A leucine on one helix of the target, a Mov34/MPN/PAD-1 family protein from an unclassified Sphingobium, lies where CDR1, CDR2 and CDR3 of the starting nanobody meet. All structures and outcomes here are computed rather than measured, and real binding may differ.

Target: MASDKDVVMAVKLSRSLYDRIICLARAEPEHEVCGLLLGNLTHITDIRPAPNVAEDASVRFEIDPAILLATHREARANRTPVVGHYHSHPNGSSAPSVADGADAGADGLLWLIVGHDDARLWRAVGQGVHNCFQTEDLILLPG

Starting nanobody: DVQLVESGGGLVQPGGSLRLSCAASESISGLHNVAWYRQGPGEQRELVAVIGRRGRTAYADSVKGRFTISRDNAKNMVYLLMSNLRPEDTAVYYCNRWTANPWGQGTQVTVSS

Co-folded model of the target and the binder:
Amino acid sequence: MASDKDVVMAVKLSRSLYDRIICLARAEPEHEVCGLLLGNLTHITDIRPAPNVAEDASVRFEIDPAILLATHREARANRTPVVGHYHSHPNGSSAPSVADGADAGADGLLWLIVGHDDARLWRAVGQGVHNCFQTEDLILLPG
Amino acid sequence: DVQLVESGGGLVQPGGSLRLSCAASESISGLHNVAWYRQGPGEQRELVAVIGRRGRTAYADSVKGRFTISRDNAKNMVYLLMSNLRPEDTAVYYCNRWTANPWGQGTQVTVSS
């Protein structure tokens, strides 16, 4: 019999939502595209695209604080909290950059990083890549 | 591993002012957003003000025009200047980098005559 601790926790995301994130990133291939992820720690159910207000959007991202505020108000009202963010890497890598590591906290939030050919999901923890990120399994759901 | 510690709360009369401080244990110049939240008695915690790395700000409608968030990266400080305080502003106030845990102990603000 499998015990409760044998349950592998992966994060679910619909194919349609995944494809939307990819499309948003490819619409601006020379800039880091970003937005918020909504849902719970095992299921991303919605996204909130956000303007990248960083001084150099080709190599960094900064989510517009107005979008962060508005999204948290909606999340509180709808009980669909912010669980992380996504951003794209014009250099094509779906792995966290050194700058991503400098910006990360060990807070358990999800980071979906979009490269040229894929996107990978990472969890912000105090270990792993840059001592900040461990890869997280992503399960794409039909729809 | 940045810890944020709130201070500056207290008892104040309606219409009064108070400045809250959020001290970081390490440099905050690389952080994206720092935010102030509040939690009133029996209420859920709400986001009231956000400041980005470059100083962009956003405010909840309930505090817009009365509260001002600012940051001083050289001192590793974020501030919340609260003016024209009302009894409904009574809450424990928290600062945090994101909406995520962990939360500090917060600082109590009480607006009462």

Numbering is sequential along each chain, and residues belong to the nanobody unless marked as the target's. That leucine, target L68, shares a largely nonpolar patch with target L36, P65 and L69, while target E62, D103 and D107 offer negative charge. Each variant is compared with the working design, initially the starting nanobody.

Should W98D+A100Q be expected to gain binding?

Prediction: No, it loses binding. In CDR3, W98 rests against target L36, L68 and H85, while A100 grazes target L109. The variant cannot be placed reliably. Putting a charge among leucines is a plausible cause, though neither replacement is tested alone.

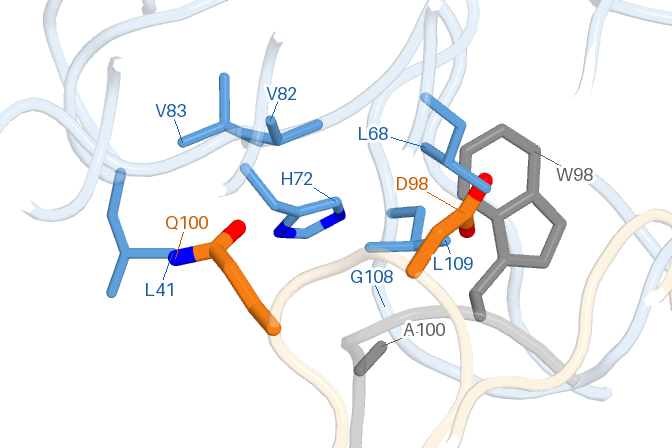
W98D+A100Q near target L68, H72 and L109, with old side chains gray, new ones orange and target residues blue. The close-ups each come from a single predicted structure, whose polar contacts are dashed; only those that persist from model to model count as bonds in the text.

True or false: Y59W is expected to outperform the working design.

Prediction: False, it underperforms. Y59 in CDR2 only brushes target L69, yet the bulkier tryptophan leaves the pose uncertain. So light a contact does not explain the loss.

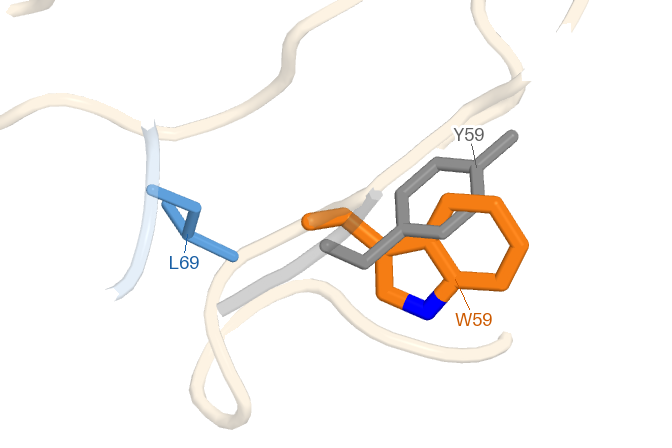
Y59W beside target L69.

Is W98F+N101R predicted to bind better or worse than the working design?

Prediction: Better, and it becomes the working design. F98 keeps target L36 and L68 and trades target H85 for H72 and V82. Neighboring T99 also reaches that valine. R101, like N101, only skims the target around D107. The smaller ring may fit the patch better, but the gain belongs to the pair.

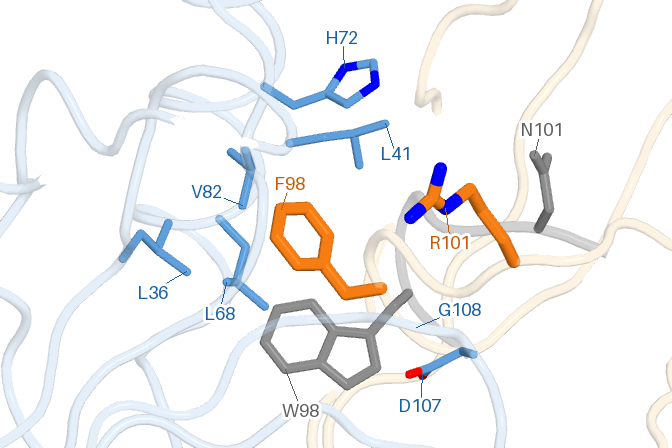
W98F+N101R among target L36, L68, H72, V82 and D107.

Does L31I count as a predicted gain in binding?

Prediction: No, binding falls. Neither side chain at this CDR1 position touches the target steadily. Elsewhere R54 regains a salt bridge with target E55 and A58 meets target A66, so the contacts leave the decline unexplained.

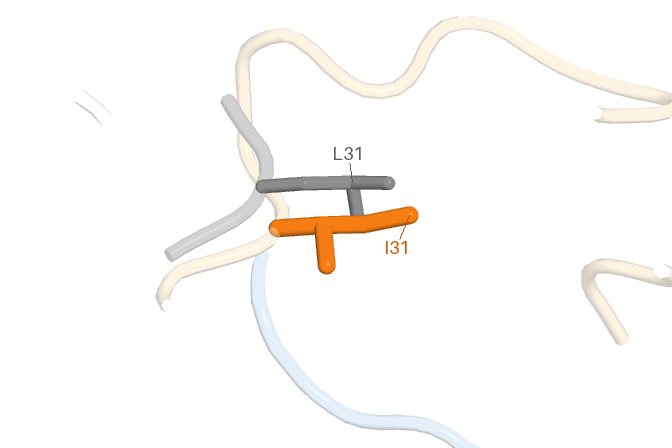
L31I, with no target residue close enough to draw.

True or false: G52S would beat the working design in modelled binding.

Prediction: False, it falls far behind. G52 in CDR2 lightly touches target E62 and P65. Serine hydrogen-bonds to that glutamate, but H32, R53 and R54 lose hydrogen bonds to target F61, E62 and V53, respectively. Even a small side chain seems to displace the surrounding loops.

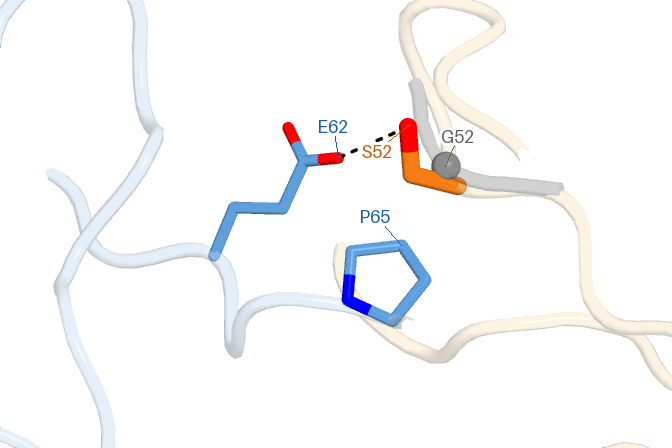
G52S beside target E62 and P65.

Would G30K+R101H be expected to bind better or worse?

Prediction: Worse. In CDR1, lysine grazes target D103 just as glycine does, forming no salt bridge. In CDR3, histidine keeps only a faint touch on target D107, and T99 leaves target V82. Losing arginine's charge near an aspartate may contribute.

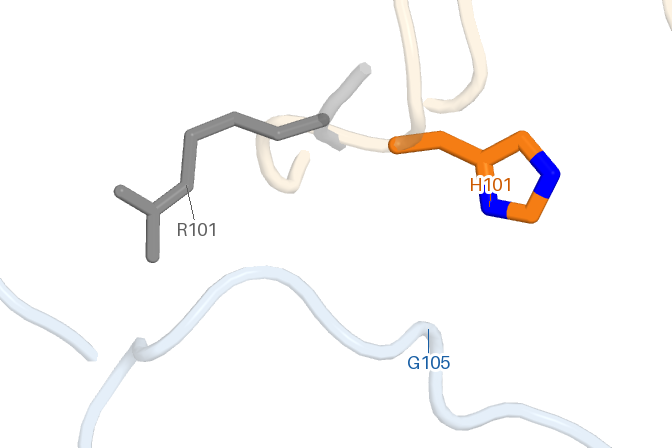
R101H near target G105, with the old binder laid onto the new pose.

Should R53E+A100N be considered a predicted gain-of-binding variant?

Prediction: No, it loses heavily and has no dependable pose. R53 in CDR2 sits near the like-charged target R60, but also forms a salt bridge with target D103, which glutamate would probably repel. The CDR3 replacement may separately disturb A100's fit against target D107.

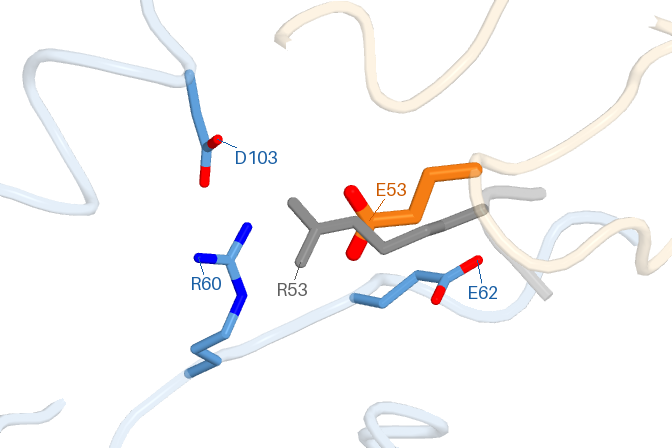
R53E among target R60, E62 and D103.

True or false: T57S is predicted to outperform the working design.

Prediction: False, it underperforms. Removing a methyl group in CDR2 ends a glancing contact with target P65. Framework E46 and L47 gain bonds to target R73, while F98 loses target L36 and T99 loses target V82, suggesting a shift at CDR3's expense.

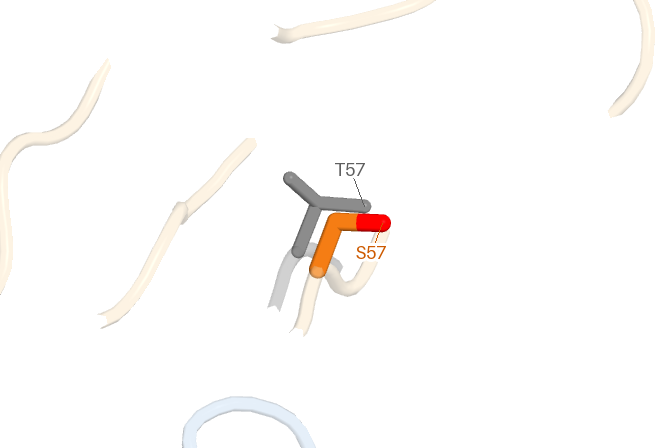
T57S, with no target residue within drawing distance.

Is N33I+F98S expected to bind better or worse?

Prediction: Far worse, with no reliable placement. N33 in CDR1 hydrogen-bonds to the backbone of target I63 and leans on target L68. Isoleucine's side chain cannot make that bond, and serine is probably too small to fill F98's space. Either could be responsible.

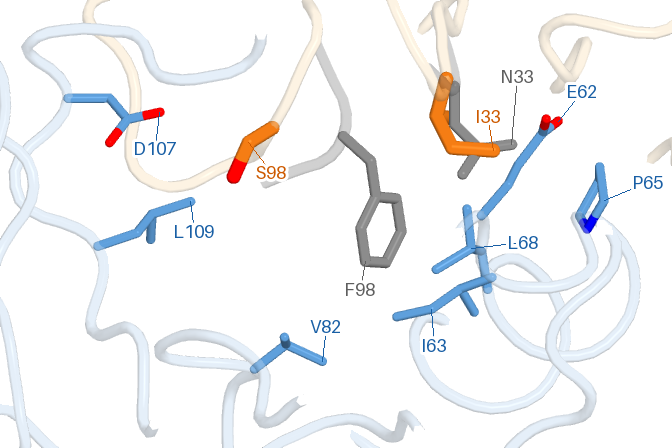
N33I+F98S laid onto the earlier design's pose, near target I63, L68 and V82.

Does N33Y+R53Y gain binding in the model?

Prediction: No, it loses binding. Y33 keeps the bond to target I63 and adds packing on target E62. Y53 lies against target R60 and E62, but gives up its backbone bond to the latter and the salt bridge with target D103. Aromatic packing apparently fails to replace those polar links.

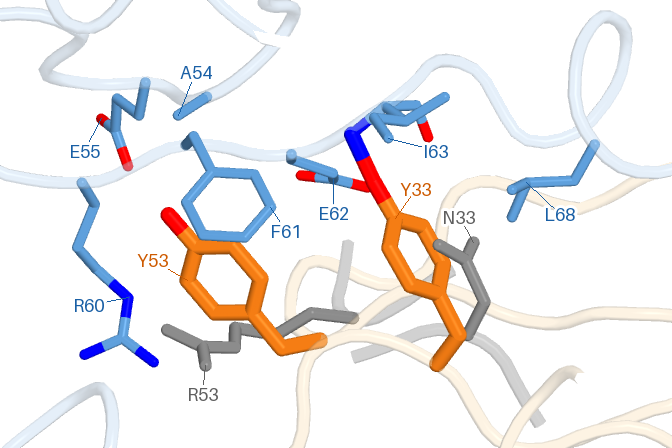
N33Y+R53Y near target R60, E62, I63 and L68.

True or false: N33K+R56K is expected to bind more tightly than the working design.

Prediction: False, it is much weaker, and its pose is uncertain. Beforehand, R56 in CDR2 lies along target V53 and P65. Lysine keeps the charge but lacks arginine's flat tip, and at position 33 it may be too long for asparagine's place beside target I63.

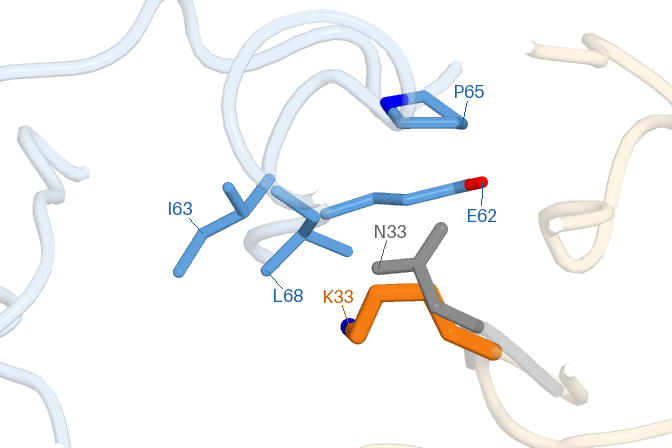
N33K near target E62, I63, P65 and L68.

Would N33D+F98H bind better or worse in the model?

Prediction: Far worse. D33 loses the bond to target I63 and brings negative charge near target E62. H98 keeps target L68 and makes a backbone hydrogen bond with target H72, but loses target L36 and V82. H32 also loses contacts. Repulsion and poorer nonpolar packing may both contribute.

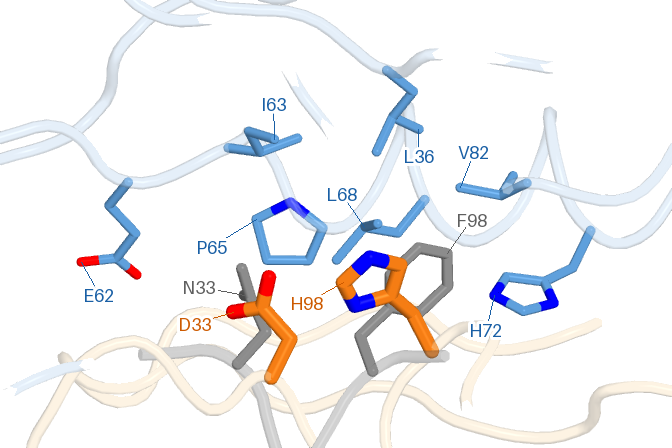
N33D+F98H among target L36, E62, L68, H72 and V82.

Should S29A+R54S be expected to gain binding?

Prediction: Yes, it gains, and both replacements are kept. Position 29 in CDR1 has no steady contact either way. In CDR2, R54 reaches target V53 and E55, whereas S54 hydrogen-bonds to target E62 through backbone and side chain. This may outweigh the loss of H32's bond to target F61 and F98's contact with target L36, though S29A could also matter.

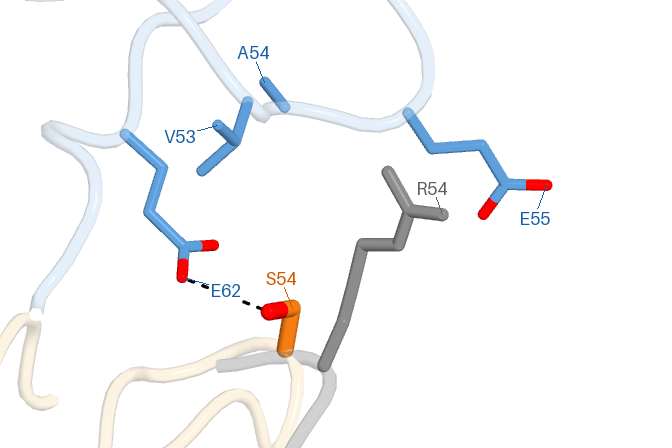
R54S near target V53, E55 and E62.

True or false: T57L would surpass the working design in predicted binding.

Prediction: False, it falls short. Leucine merely brushes target P65, as threonine does, and neighboring A58 loses target A66. The added nonpolar bulk seems to find nothing to fill.

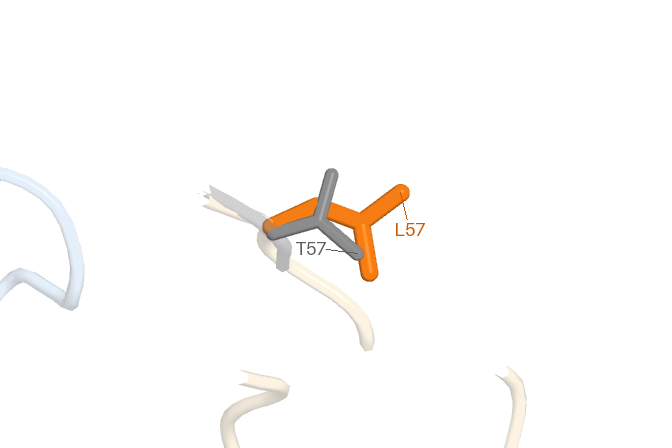
T57L, with no target residue near enough to show.

Is H32N predicted to bind better or worse?

Prediction: Far better, and it joins the working design. In CDR1, H32 simply rests on target F61, whereas asparagine hydrogen-bonds to that residue's backbone and to target D103. R53 loses its salt bridge, but L31 now meets target D103, D1 bonds to target A106, and F98 recovers target L36. The compact amide likely suits this polar spot better than a ring.

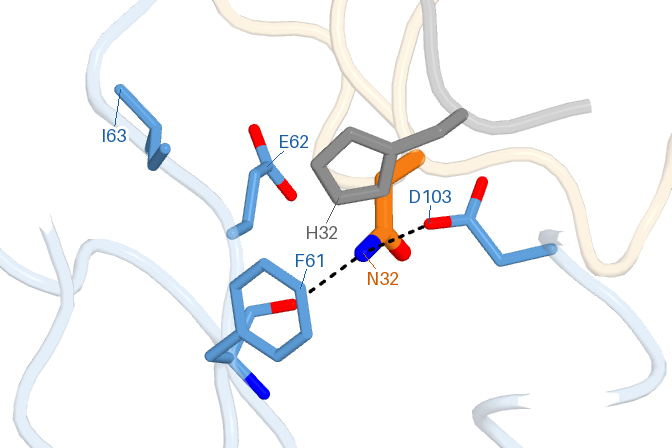
H32N among target F61, E62, I63 and D103.

Is G52K+R97H a predicted gain-of-binding variant?

Prediction: No, binding drops sharply and no trustworthy pose emerges. Lysine may crowd the space that glycine leaves beside target E62. In CDR3, a mostly neutral histidine is unlikely to preserve R97's salt bridge with target D107.

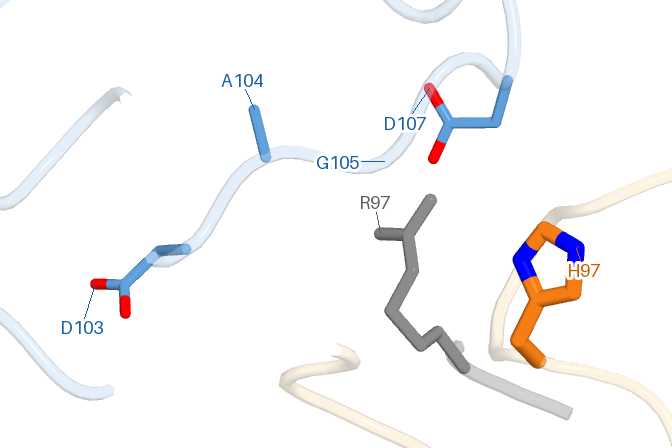
R97H near target D103, A104, G105 and D107.

True or false: R56N+A58V is expected to outperform the working design.

Prediction: False, it trails by a wide margin. In CDR2, N56 keeps target P65 but loses target V53, while V58 adds target A66 to its contacts with target P65 and L69. N32, N33 and R97 also gain contacts. Lost reach or crowding may matter, but the contacts do not explain so large a drop.

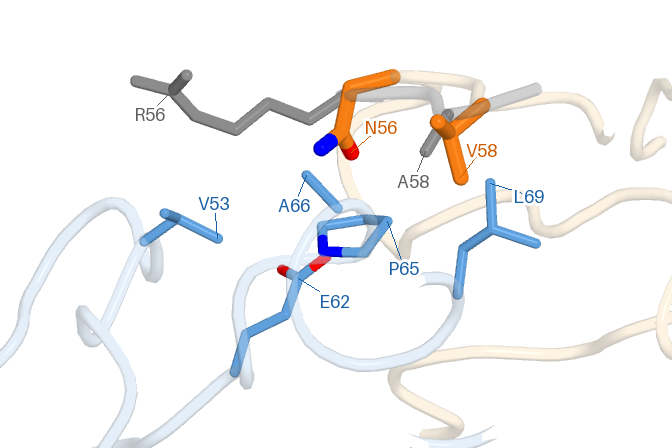
R56N+A58V near target V53, P65, A66 and L69.

The best design is S29A+H32N+R54S+W98F+N101R, which has a confidently modelled interface and is predicted to bind far better than the starting nanobody.

Final nanobody: DVQLVESGGGLVQPGGSLRLSCAASESIAGLNNVAWYRQGPGEQRELVAVIGRSGRTAYADSVKGRFTISRDNAKNMVYLLMSNLRPEDTAVYYCNRFTARPWGQGTQVTVSS

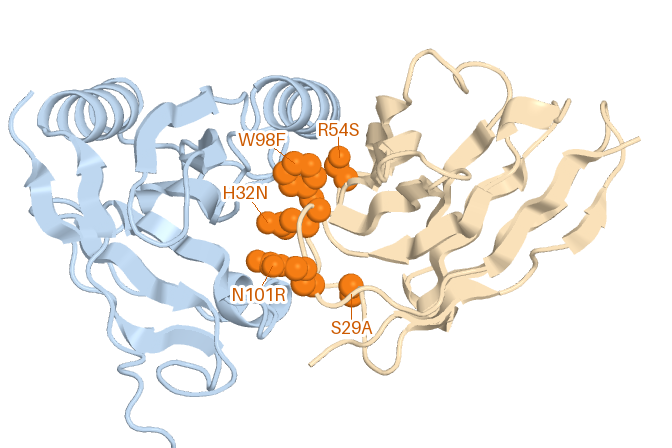
The final complex, with the target pale blue, the nanobody pale orange and side chains that differ from the start as orange spheres.

Against this target, the predictions favor compact hydrogen-bonding side chains at the acidic residues: asparagine at 32 for target D103 and the F61 backbone, and serine at 54 for target E62. They also favor phenylalanine at 98 against target L36, L68, H72 and V82. Only the gain from H32N is isolated, since S54 arrives with A29, and F98 with R101.

They further favor keeping glycine at 52, asparagine at 33, threonine at 57 and arginines at 53, 56 and 97, though the evidence for N33 and the arginines comes from paired replacements. Nonpolar L47, V50 and A58 cover the target helix around P65 and L69. The predictions disfavor variants with a polar residue at 98, a side chain at 52, a charge at 33 or an acid at 53, and extra contacts alone do not ensure better predicted binding.